The binder covers a largely helical surface of 2,3-bisphosphoglycerate-dependent phosphoglycerate mutase from Rhodobacterales, together with an adjoining loop. The binder is an antibody Fv. All structures and outcomes described here are computed from models of the interface, and none is measured.

Target sequence: MTPLGHRRLILTRHAKSAWDDPNLADHDRPLNDRGRRSALALGDWMASRGYEPEEVLCSSAARTQETWAMIASAPLEVRPLLRIEAGLYQAGPEKMLSILKTATQPTVMMLGHNPGISELAALLPARLPMDPDFRRYPTGATLVVDFQVDDWAQVEPGQGSVMDFVRLDGRN

Starting Fv: VH: QVQLVQSGAEVKKPGASVKVSCKAFGYTKRIRRAHWVRQAPGQGLEWVGWISGRGGTANYAQKFQGRVTMTRDTSISTAYMELSRLRSDDTAVYYCARDLYNTPNRLIWGQGTMVTVSS VL: DIQMTQSPSSVSASVGDRVTIACRASESILALLNWYQQRPGKAPQLLIYAASLLLSGVPSRFSGSGSGTDFTLTINSLQPEDFATYYCQQSLNFSGTFGGGTKLEIK

Co-folded model of the target and the binder:
Amino acid sequence: MTPLGHRRLILTRHAKSAWDDPNLADHDRPLNDRGRRSALALGDWMASRGYEPEEVLCSSAARTQETWAMIASAPLEVRPLLRIEAGLYQAGPEKMLSILKTATQPTVMMLGHNPGISELAALLPARLPMDPDFRRYPTGATLVVDFQVDDWAQVEPGQGSVMDFVRLDGRN
Amino acid sequence: QVQLVQSGAEVKKPGASVKVSCKAFGYTKRIRRAHWVRQAPGQGLEWVGWISGRGGTANYAQKFQGRVTMTRDTSISTAYMELSRLRSDDTAVYYCARDLYNTPNRLIWGQGTMVTVSS
Amino acid sequence: DIQMTQSPSSVSASVGDRVTIACRASESILALLNWYQQRPGKAPQLLIYAASLLLSGVPSRFSGSGSGTDFTLTINSLQPEDFATYYCQQSLNFSGTFGGGTKLEIK
Repeated sequence: MTPLGHRRLILTRHAKSAWDDPNLADHDRPLNDRGRRSALALGDWMASRGYEPEEVLCSSAARTQETWAMIASAPLEVRPLLRIEAGLYQAGPEKMLSILKTATQPTVMMLGHNPGISELAALLPARLPMDPDFRRYPTGATLVVDFQVDDWAQVEPGQGSVMDFVRLDGRN
Repeated sequence: QVQLVQSGAEVKKPGASVKVSCKAFGYTKRIRRAHWVRQAPGQGLEWVGWISGRGGTANYAQKFQGRVTMTRDTSISTAYMELSRLRSDDTAVYYCARDLYNTPNRLIWGQGTMVTVSS
Repeated sequence: DIQMTQSPSSVSASVGDRVTIACRASESILALLNWYQQRPGKAPQLLIYAASLLLSGVPSRFSGSGSGTDFTLTINSLQPEDFATYYCQQSLNFSGTFGGGTKLEIK
């Protein structure tokens, strides 16, 4: 009989990126102004809901790191362990899940890219969100999913309970 | 709306401690972190640190680590900053500021508290 | 801590002028830069966040640009109320280091 555990995943696709400098490598493309606005709004939403990450698994891309930095400028009450993971850059869902299993804190945020992150979002829950944006998982899409496990290494596809799903588009 | 009122001016001798308070009035349920920023006469702004509004976790600028303690009493919507082992170069106006969520103006400021350290 | 270097330390200008203020971070802060205005005897007020985003109610003559380590604040067609001191602040990694300030004085 395993002791009761609770693990929360906040699974976020980076906010809208800029397209205006053709000399930048894809890895180095930053957010645009709309993306910065939406990432800040996401941070406010997380603070209002009490979705406070204790550990952050962030792709090494400029746009994912900037998305986290904007979220972190919101009035979150907890300073998380930040892990920059090059392995999340353009990763498939199996790679993302393997990195998630290495996490140590009860509440984890993962920041990544389509198509891998939308595929992972579809694999983890027992029941998928009804929201029509869920399948597309647009920039800034965020799933909050809970697991009744003692350790992240115990997470398997289909075990998650969806607590929330949101897409903030940066409009006022 | 929310307003911040800080405690009154203080005069201290070197080696003493000072504790500045910052009380929030109005609709305080949206208030989160308390930031402290100081400004010596004729000088620029200097970030001292912040404390969470709920969890009690504090983050201090390296310069103040070991001399500053930030606390809060949520029952009276009040944040505190205590600075110990005062020196003359700690003479400054000390501002508190509080984060708000779900508002265009994400930060509200107190009026400042003058702390004078002289022998 | 990330150090913020602001230049110039002061500038004299006339109403109607264009003024540019620079801010340099000791390491990349992405776009996590705020600009504040402080009038004498008053608390600072936020003008710009995320390097380039104007806070609601800030006049459009203010603009910010930059990312990484180099940032600018530009004031077009200076008005009498703009004579104040301006500060940059980085907000990366739960810290809030300020630049040294730029005092904008009437010529």

Binder residues carry the prefix H: (heavy chain) or L: (light chain), target residues carry none, and numbering is sequential along each chain. At the start, CDR-L1 and CDR-L2 lie on helical residues Asp33, Arg36, Arg37, Glu66, Ala69 and Met70. CDR-H1, CDR-H2 and CDR-L3 meet the loop from Ala74 to Arg79, while CDR-H3 reaches Ser48 and Pro75. Each variant is built on the current lead, initially this Fv, and compared with it.

Following H:Arg33Ile, the Fv is predicted to bind less tightly. The arginine rests against Pro75 and hydrogen-bonds to the Ala74 backbone. Isoleucine keeps the proline contact, but its side chain cannot donate a hydrogen bond, which probably explains the loss.

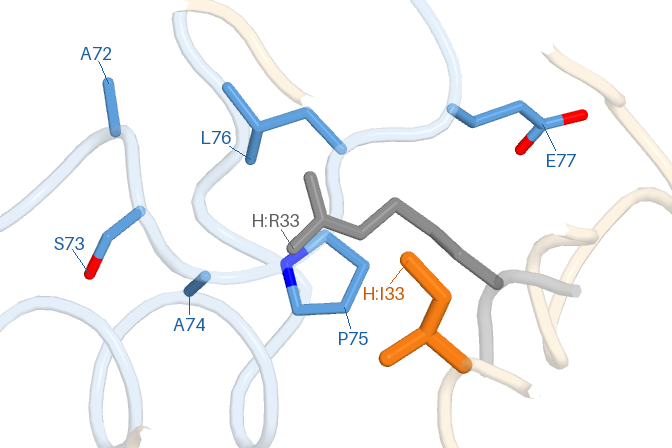
H:Arg33Ile beside Ala74 and Pro75, with the old side chain in gray, the new one in orange and target residues in blue. Dashes in these pictures mark polar contacts in a single prediction; only those that persist from model to model count as bonds in the text.

The variant combining H:Leu100Asp and L:Phe94Leu is modelled to engage the target far less strongly than the current lead. Beforehand, H:Leu100 only grazes Pro75, while L:Phe94 lies against Ala72, Arg79 and Pro80. The variant has no reliable placement on the target, so its contacts cannot explain the decline.

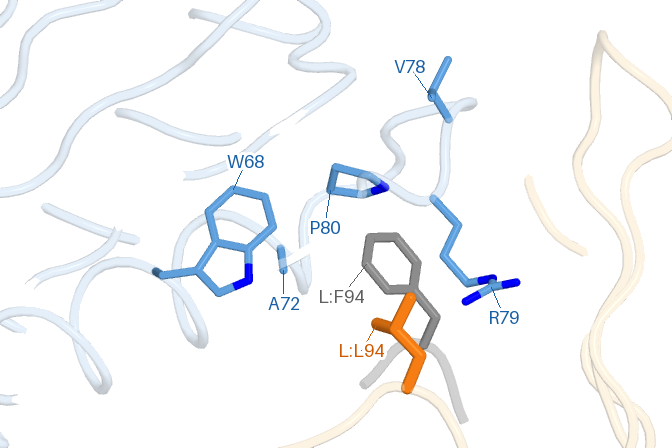
L:Phe94Leu with Ala72, Arg79 and Pro80.

L:Phe94Leu alone is dropped, as its predicted binding is worse. Leucine still meets Ala72 and Arg79 but not Pro80, suggesting that the larger ring covers this patch better. The loss is smaller than for the pair, so H:Leu100Asp probably adds a penalty there.

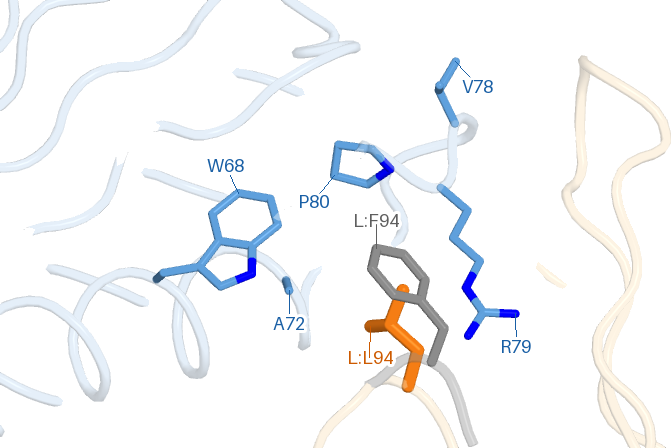
L:Phe94Leu as a single replacement, near Trp68, Ala72, Arg79 and Pro80.

Set against the current lead, H:Ser52Arg with L:Ser52Arg is judged far worse in computed binding. H:Ser52 touches Glu77, and L:Ser52 hydrogen-bonds to Asp33. Although both partners are acidic, the arginines yield no dependable complex. Crowding is plausible, but neither site can be singled out.

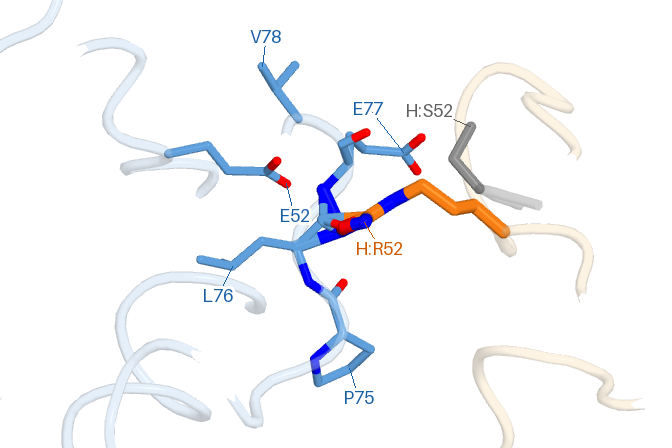
H:Ser52Arg with target residues Glu52, Pro75 and Glu77.

H:Ser52Gly pushes predicted binding upward and is carried forward. Position 52 gives up most of its contact with Glu77, but the backbone of H:Gly55 gains a hydrogen bond to that glutamate. Removing the side chain may let CDR-H2 close more snugly around the carboxylate.

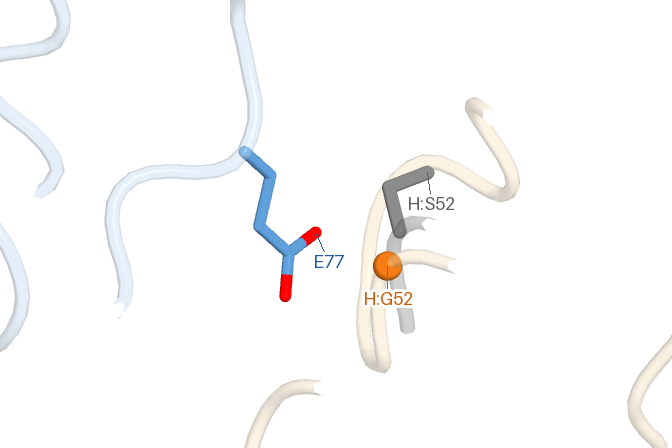
H:Ser52Gly next to Glu77.

With H:Lys29Ser, the Fv is expected to bind about as tightly as the current lead. Neither side chain makes lasting contact with the target from this CDR-H1 position. A backbone hydrogen bond appears between H:Asn102 and Asp44 without evident benefit, and the lysine stays.

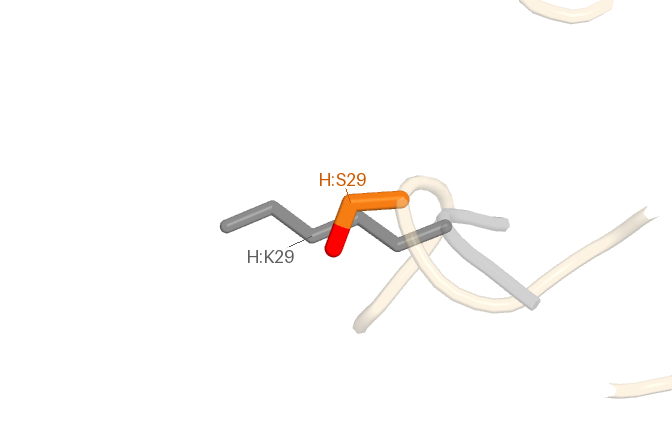
H:Lys29Ser, with no target residue near enough to show.

The L:Leu32Tyr variant engages the target far less strongly in the prediction. Leucine sits on Ala69 and Met70, a nonpolar patch of helix, whereas the tyrosine variant cannot be positioned with confidence. The rigid ring may be too bulky for this space.

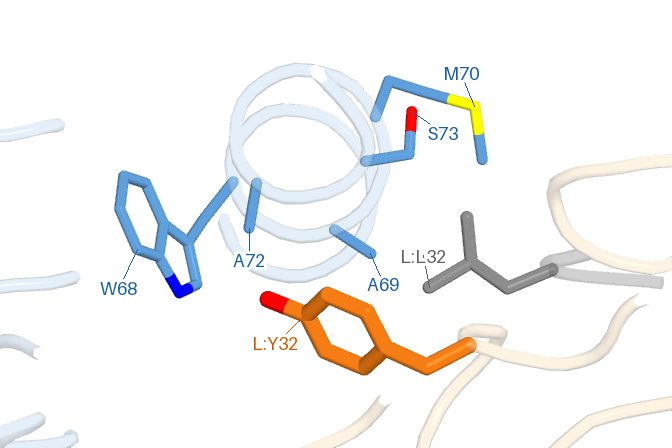
L:Leu32Tyr with Ala69, Met70 and Ser73.

L:Leu32Lys is set aside for weaker predicted binding. Lysine retains the Ala69 and Met70 contacts and adds hydrogen bonds to Ser73 and the Ala69 backbone. However, H:Trp50 and H:Gly55 lose their contacts with Glu77, and L:Phe94 leaves Val78. These losses, perhaps with the cost of partly burying a charge, appear to outweigh the new bonds.

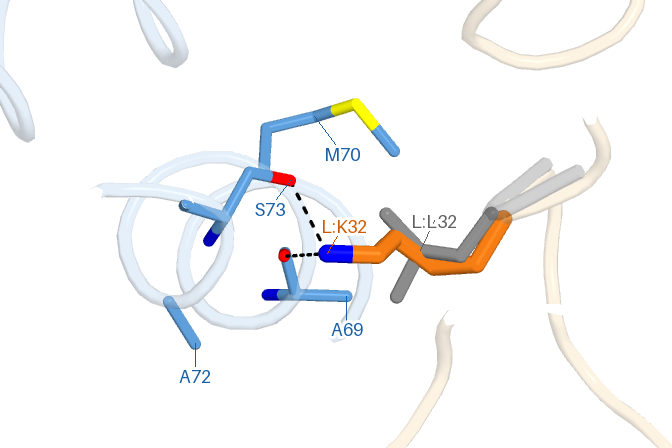
L:Leu32Lys with Ala69, Met70 and Ser73.

Computed binding for H:Arg32Tyr together with L:Phe94Ile is judged far worse. In the current lead, H:Arg32 lies on Pro75, and L:Phe94 spans Leu76, Val78, Arg79 and Pro80. Both replacements therefore alter contacts with the same stretch of the target, but no trustworthy complex emerges and their effects cannot be separated.

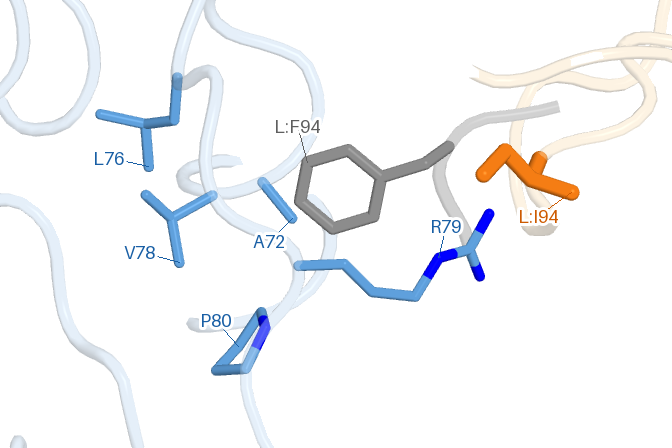
L:Phe94Ile near Leu76, Val78, Arg79 and Pro80, with the variant superimposed on the earlier design's pose.

H:Gly55Thr moves predicted binding upward and enters the current lead. The backbone hydrogen bond to Glu77 persists, while the new side chain packs against that glutamate and hydrogen-bonds to it through its hydroxyl. This fuller grip probably underlies the gain. Meanwhile, H:Arg33 trades a bond to the Ser73 backbone for one to the Leu76 backbone.

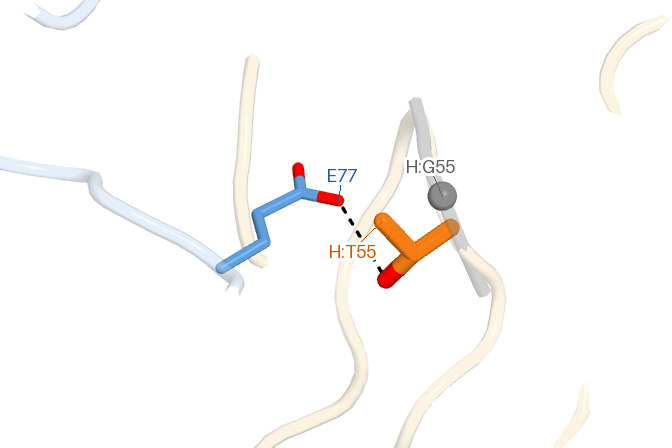
H:Gly55Thr next to Glu77.

After H:Tyr101Val, the Fv is predicted to bind about as tightly as the current lead, which is retained. Valine preserves the tyrosine's contact with Ser48 and also reaches Pro75. The aromatic ring thus seems dispensable, although the added contact brings no clear advantage.

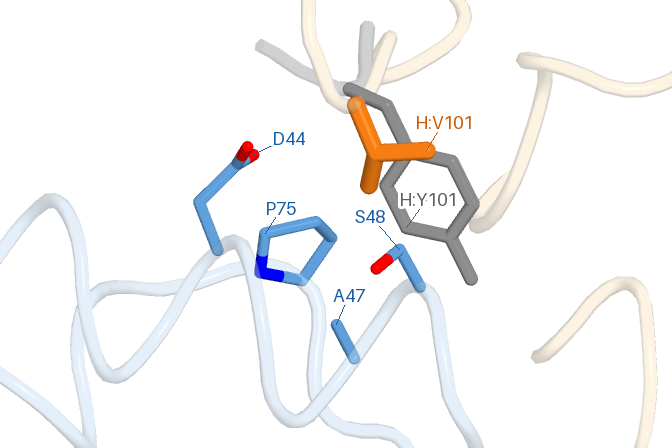
H:Tyr101Val with Asp44, Ser48 and Pro75.

The variant carrying H:Thr55Arg and H:Tyr101Leu is modelled to engage the target more strongly and becomes the current lead. Arginine gives up the threonine's side-chain hydrogen bond to Glu77 but keeps the backbone one, lies along Glu77 and Val78, and forms a salt bridge with Glu52. Leucine extends the contact at position 101 from Ser48 to Asp44 and Pro75. Elsewhere, the H:Gly56 backbone bonds to Glu77, H:Trp50 leaves it, and H:Arg33 returns from Leu76 to Ser73. Charge pairing and broader packing may both help, but neither replacement is tested alone.

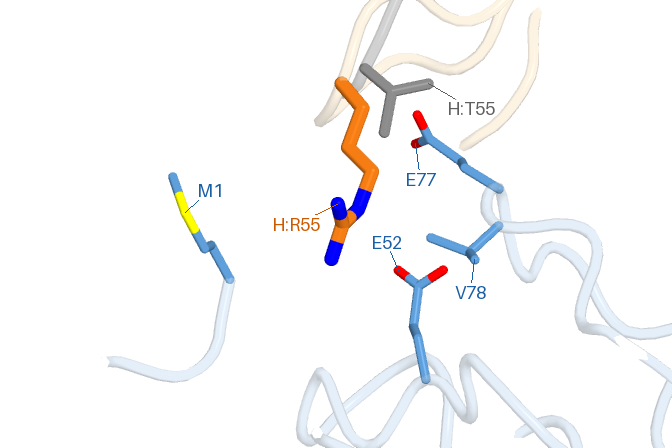
H:Thr55Arg with Glu52, Glu77 and Val78.

L:Ala31Trp is dropped, with far worse predicted binding. Alanine touches Arg36, whereas tryptophan lies against Glu66 instead. L:Leu32 gains contact with Ser73, but the H:Arg55 salt bridge disappears, as do the bonds from H:Arg33 to Ser73 and from H:Gly56 to Glu77. The large indole may shift the whole Fv enough to disturb the heavy chain.

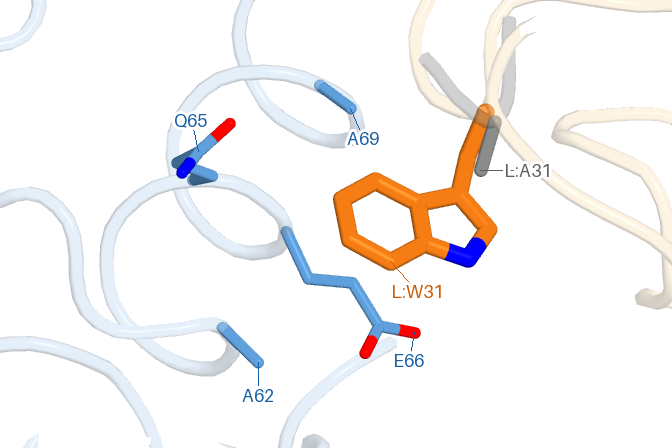
L:Ala31Trp near Gln65, Glu66 and Ala69, with the old binder superimposed on the new pose.

Compared with the current lead, H:Arg32Gly is judged worse in modelled binding. Glycine loses the arginine's packing on Pro75, and L:Phe94 leaves Pro80. New contacts from H:Arg54 to Gly50 and from H:Thr57 to Glu77 apparently fail to compensate, suggesting that covering the proline matters.

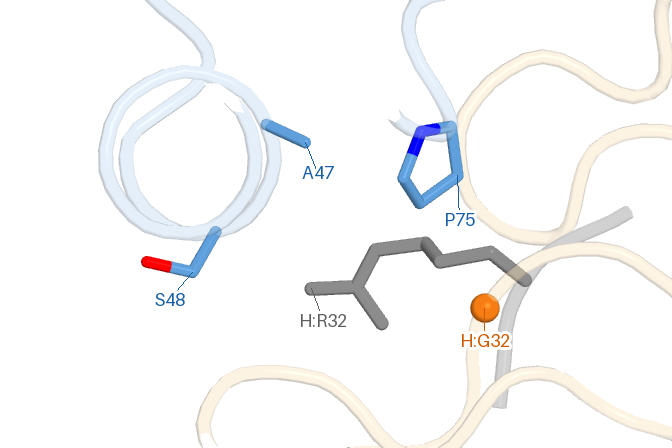
H:Arg32Gly with Ala47, Ser48 and Pro75.

L:Gly96Arg raises predicted binding and is carried forward. Glycine makes no stable target contact, but arginine reaches from CDR-L3 to hydrogen-bond with the Ser73 backbone. H:Arg33 also gains a bond to the Ala74 backbone, and L:Phe94 exchanges Pro80 for Glu77, while L:Asn93 loses its bond to Arg79. Carbonyls at a helix end often lack partners, which may be why a long, positively charged donor suits this site.

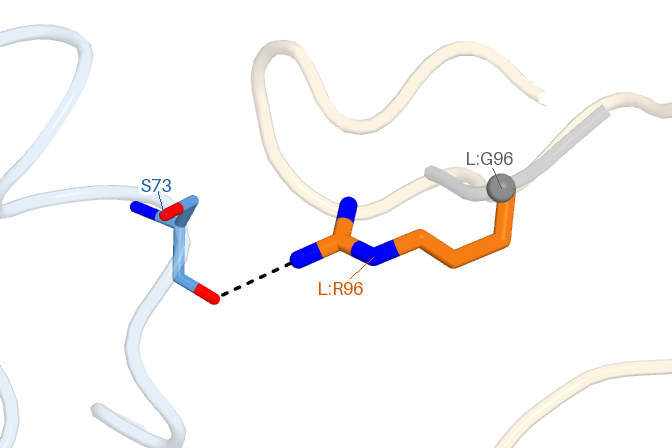
L:Gly96Arg next to Ser73.

Following L:Ala50Tyr, the Fv is expected to bind far less tightly. Both side chains touch Met70, so the visible changes lie elsewhere. H:Arg33 abandons the Ser73 and Ala74 backbones for Leu76 and Glu77, L:Phe94 picks up Leu76, and H:Gly56 loses its bond to Glu77. Extra bulk against the helix probably moves the binder out of register with the loop.

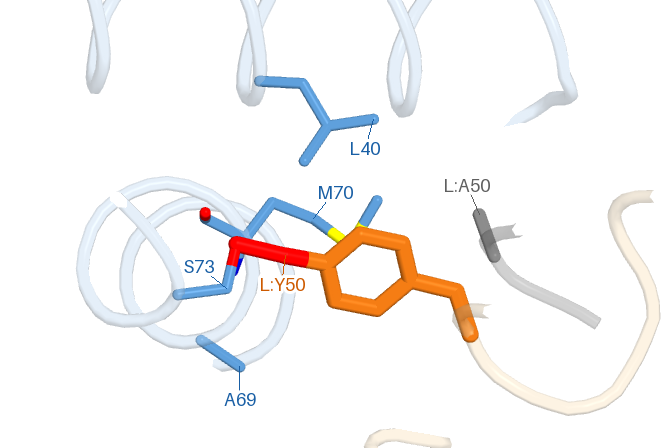
L:Ala50Tyr with Leu40, Ala69, Met70 and Ser73.

The variant pairing H:Pro104Phe with L:Ser52His is predicted to engage the target less strongly than the current lead. Proline rests on Leu40 and Asp44, whereas phenylalanine merely brushes Arg37. Histidine keeps the serine's hydrogen bond to Asp33 and adds packing there. H:Arg33 slips from Ser73 and Ala74 to Leu76, and H:Gly56 releases Glu77. The lost proline contacts are a plausible cause, but the histidine's effect is not isolated.

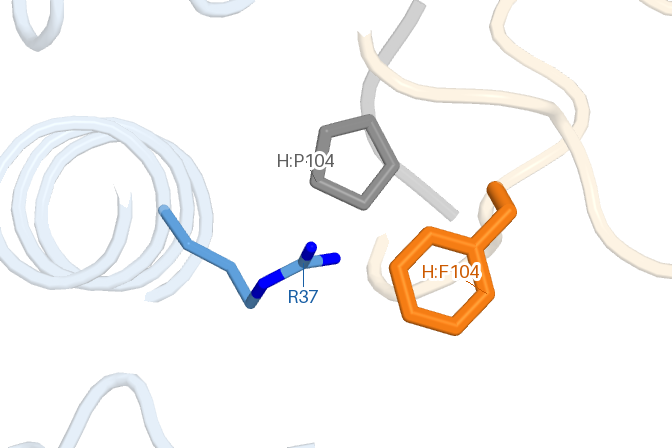
H:Pro104Phe near Arg37, with the old binder superimposed on the new pose.

The best design overall differs from the start by H:Ser52Gly, H:Gly55Arg (by way of threonine), H:Tyr101Leu and L:Gly96Arg. Its predicted binding is far better than that of the starting Fv, and its interface is modelled with confidence.

Final Fv: VH: QVQLVQSGAEVKKPGASVKVSCKAFGYTKRIRRAHWVRQAPGQGLEWVGWIGGRRGTANYAQKFQGRVTMTRDTSISTAYMELSRLRSDDTAVYYCARDLLNTPNRLIWGQGTMVTVSS VL: DIQMTQSPSSVSASVGDRVTIACRASESILALLNWYQQRPGKAPQLLIYAASLLLSGVPSRFSGSGSGTDFTLTINSLQPEDFATYYCQQSLNFSRTFGGGTKLEIK

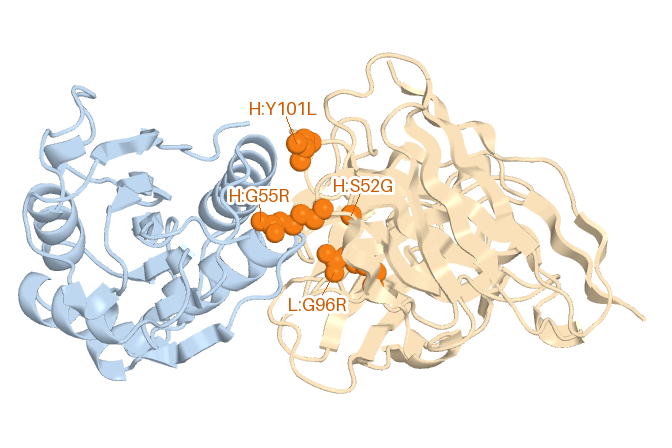
The final complex, with the target in pale blue, the binder in pale orange and side chains that differ from the start as orange spheres.

The predictions favor a binder that holds the target segment from Ser73 to Arg79 closely. Glu77 is best surrounded by backbone hydrogen bonds from H:Gly53 through H:Gly56, with glycine at H:52 and a polar side chain at H:55, where arginine can also reach Glu52. Long hydrogen-bond donors, H:Arg33 and L:Arg96, suit the backbone at Ser73 and Ala74. Packing comes from H:Arg32 on Pro75 and from L:Phe94 on Arg79, where the ring is preferred to leucine, while H:101 accepts aliphatic side chains.

Against the helices, the predictions favor compact nonpolar residues: alanine at L:31 and L:50, leucine at L:32 and probably proline at H:104. They disfavor lysine at L:32 and, most strongly, large aromatic side chains at L:31, L:32 or L:50, where added bulk appears to cost the binder its fit elsewhere on the target.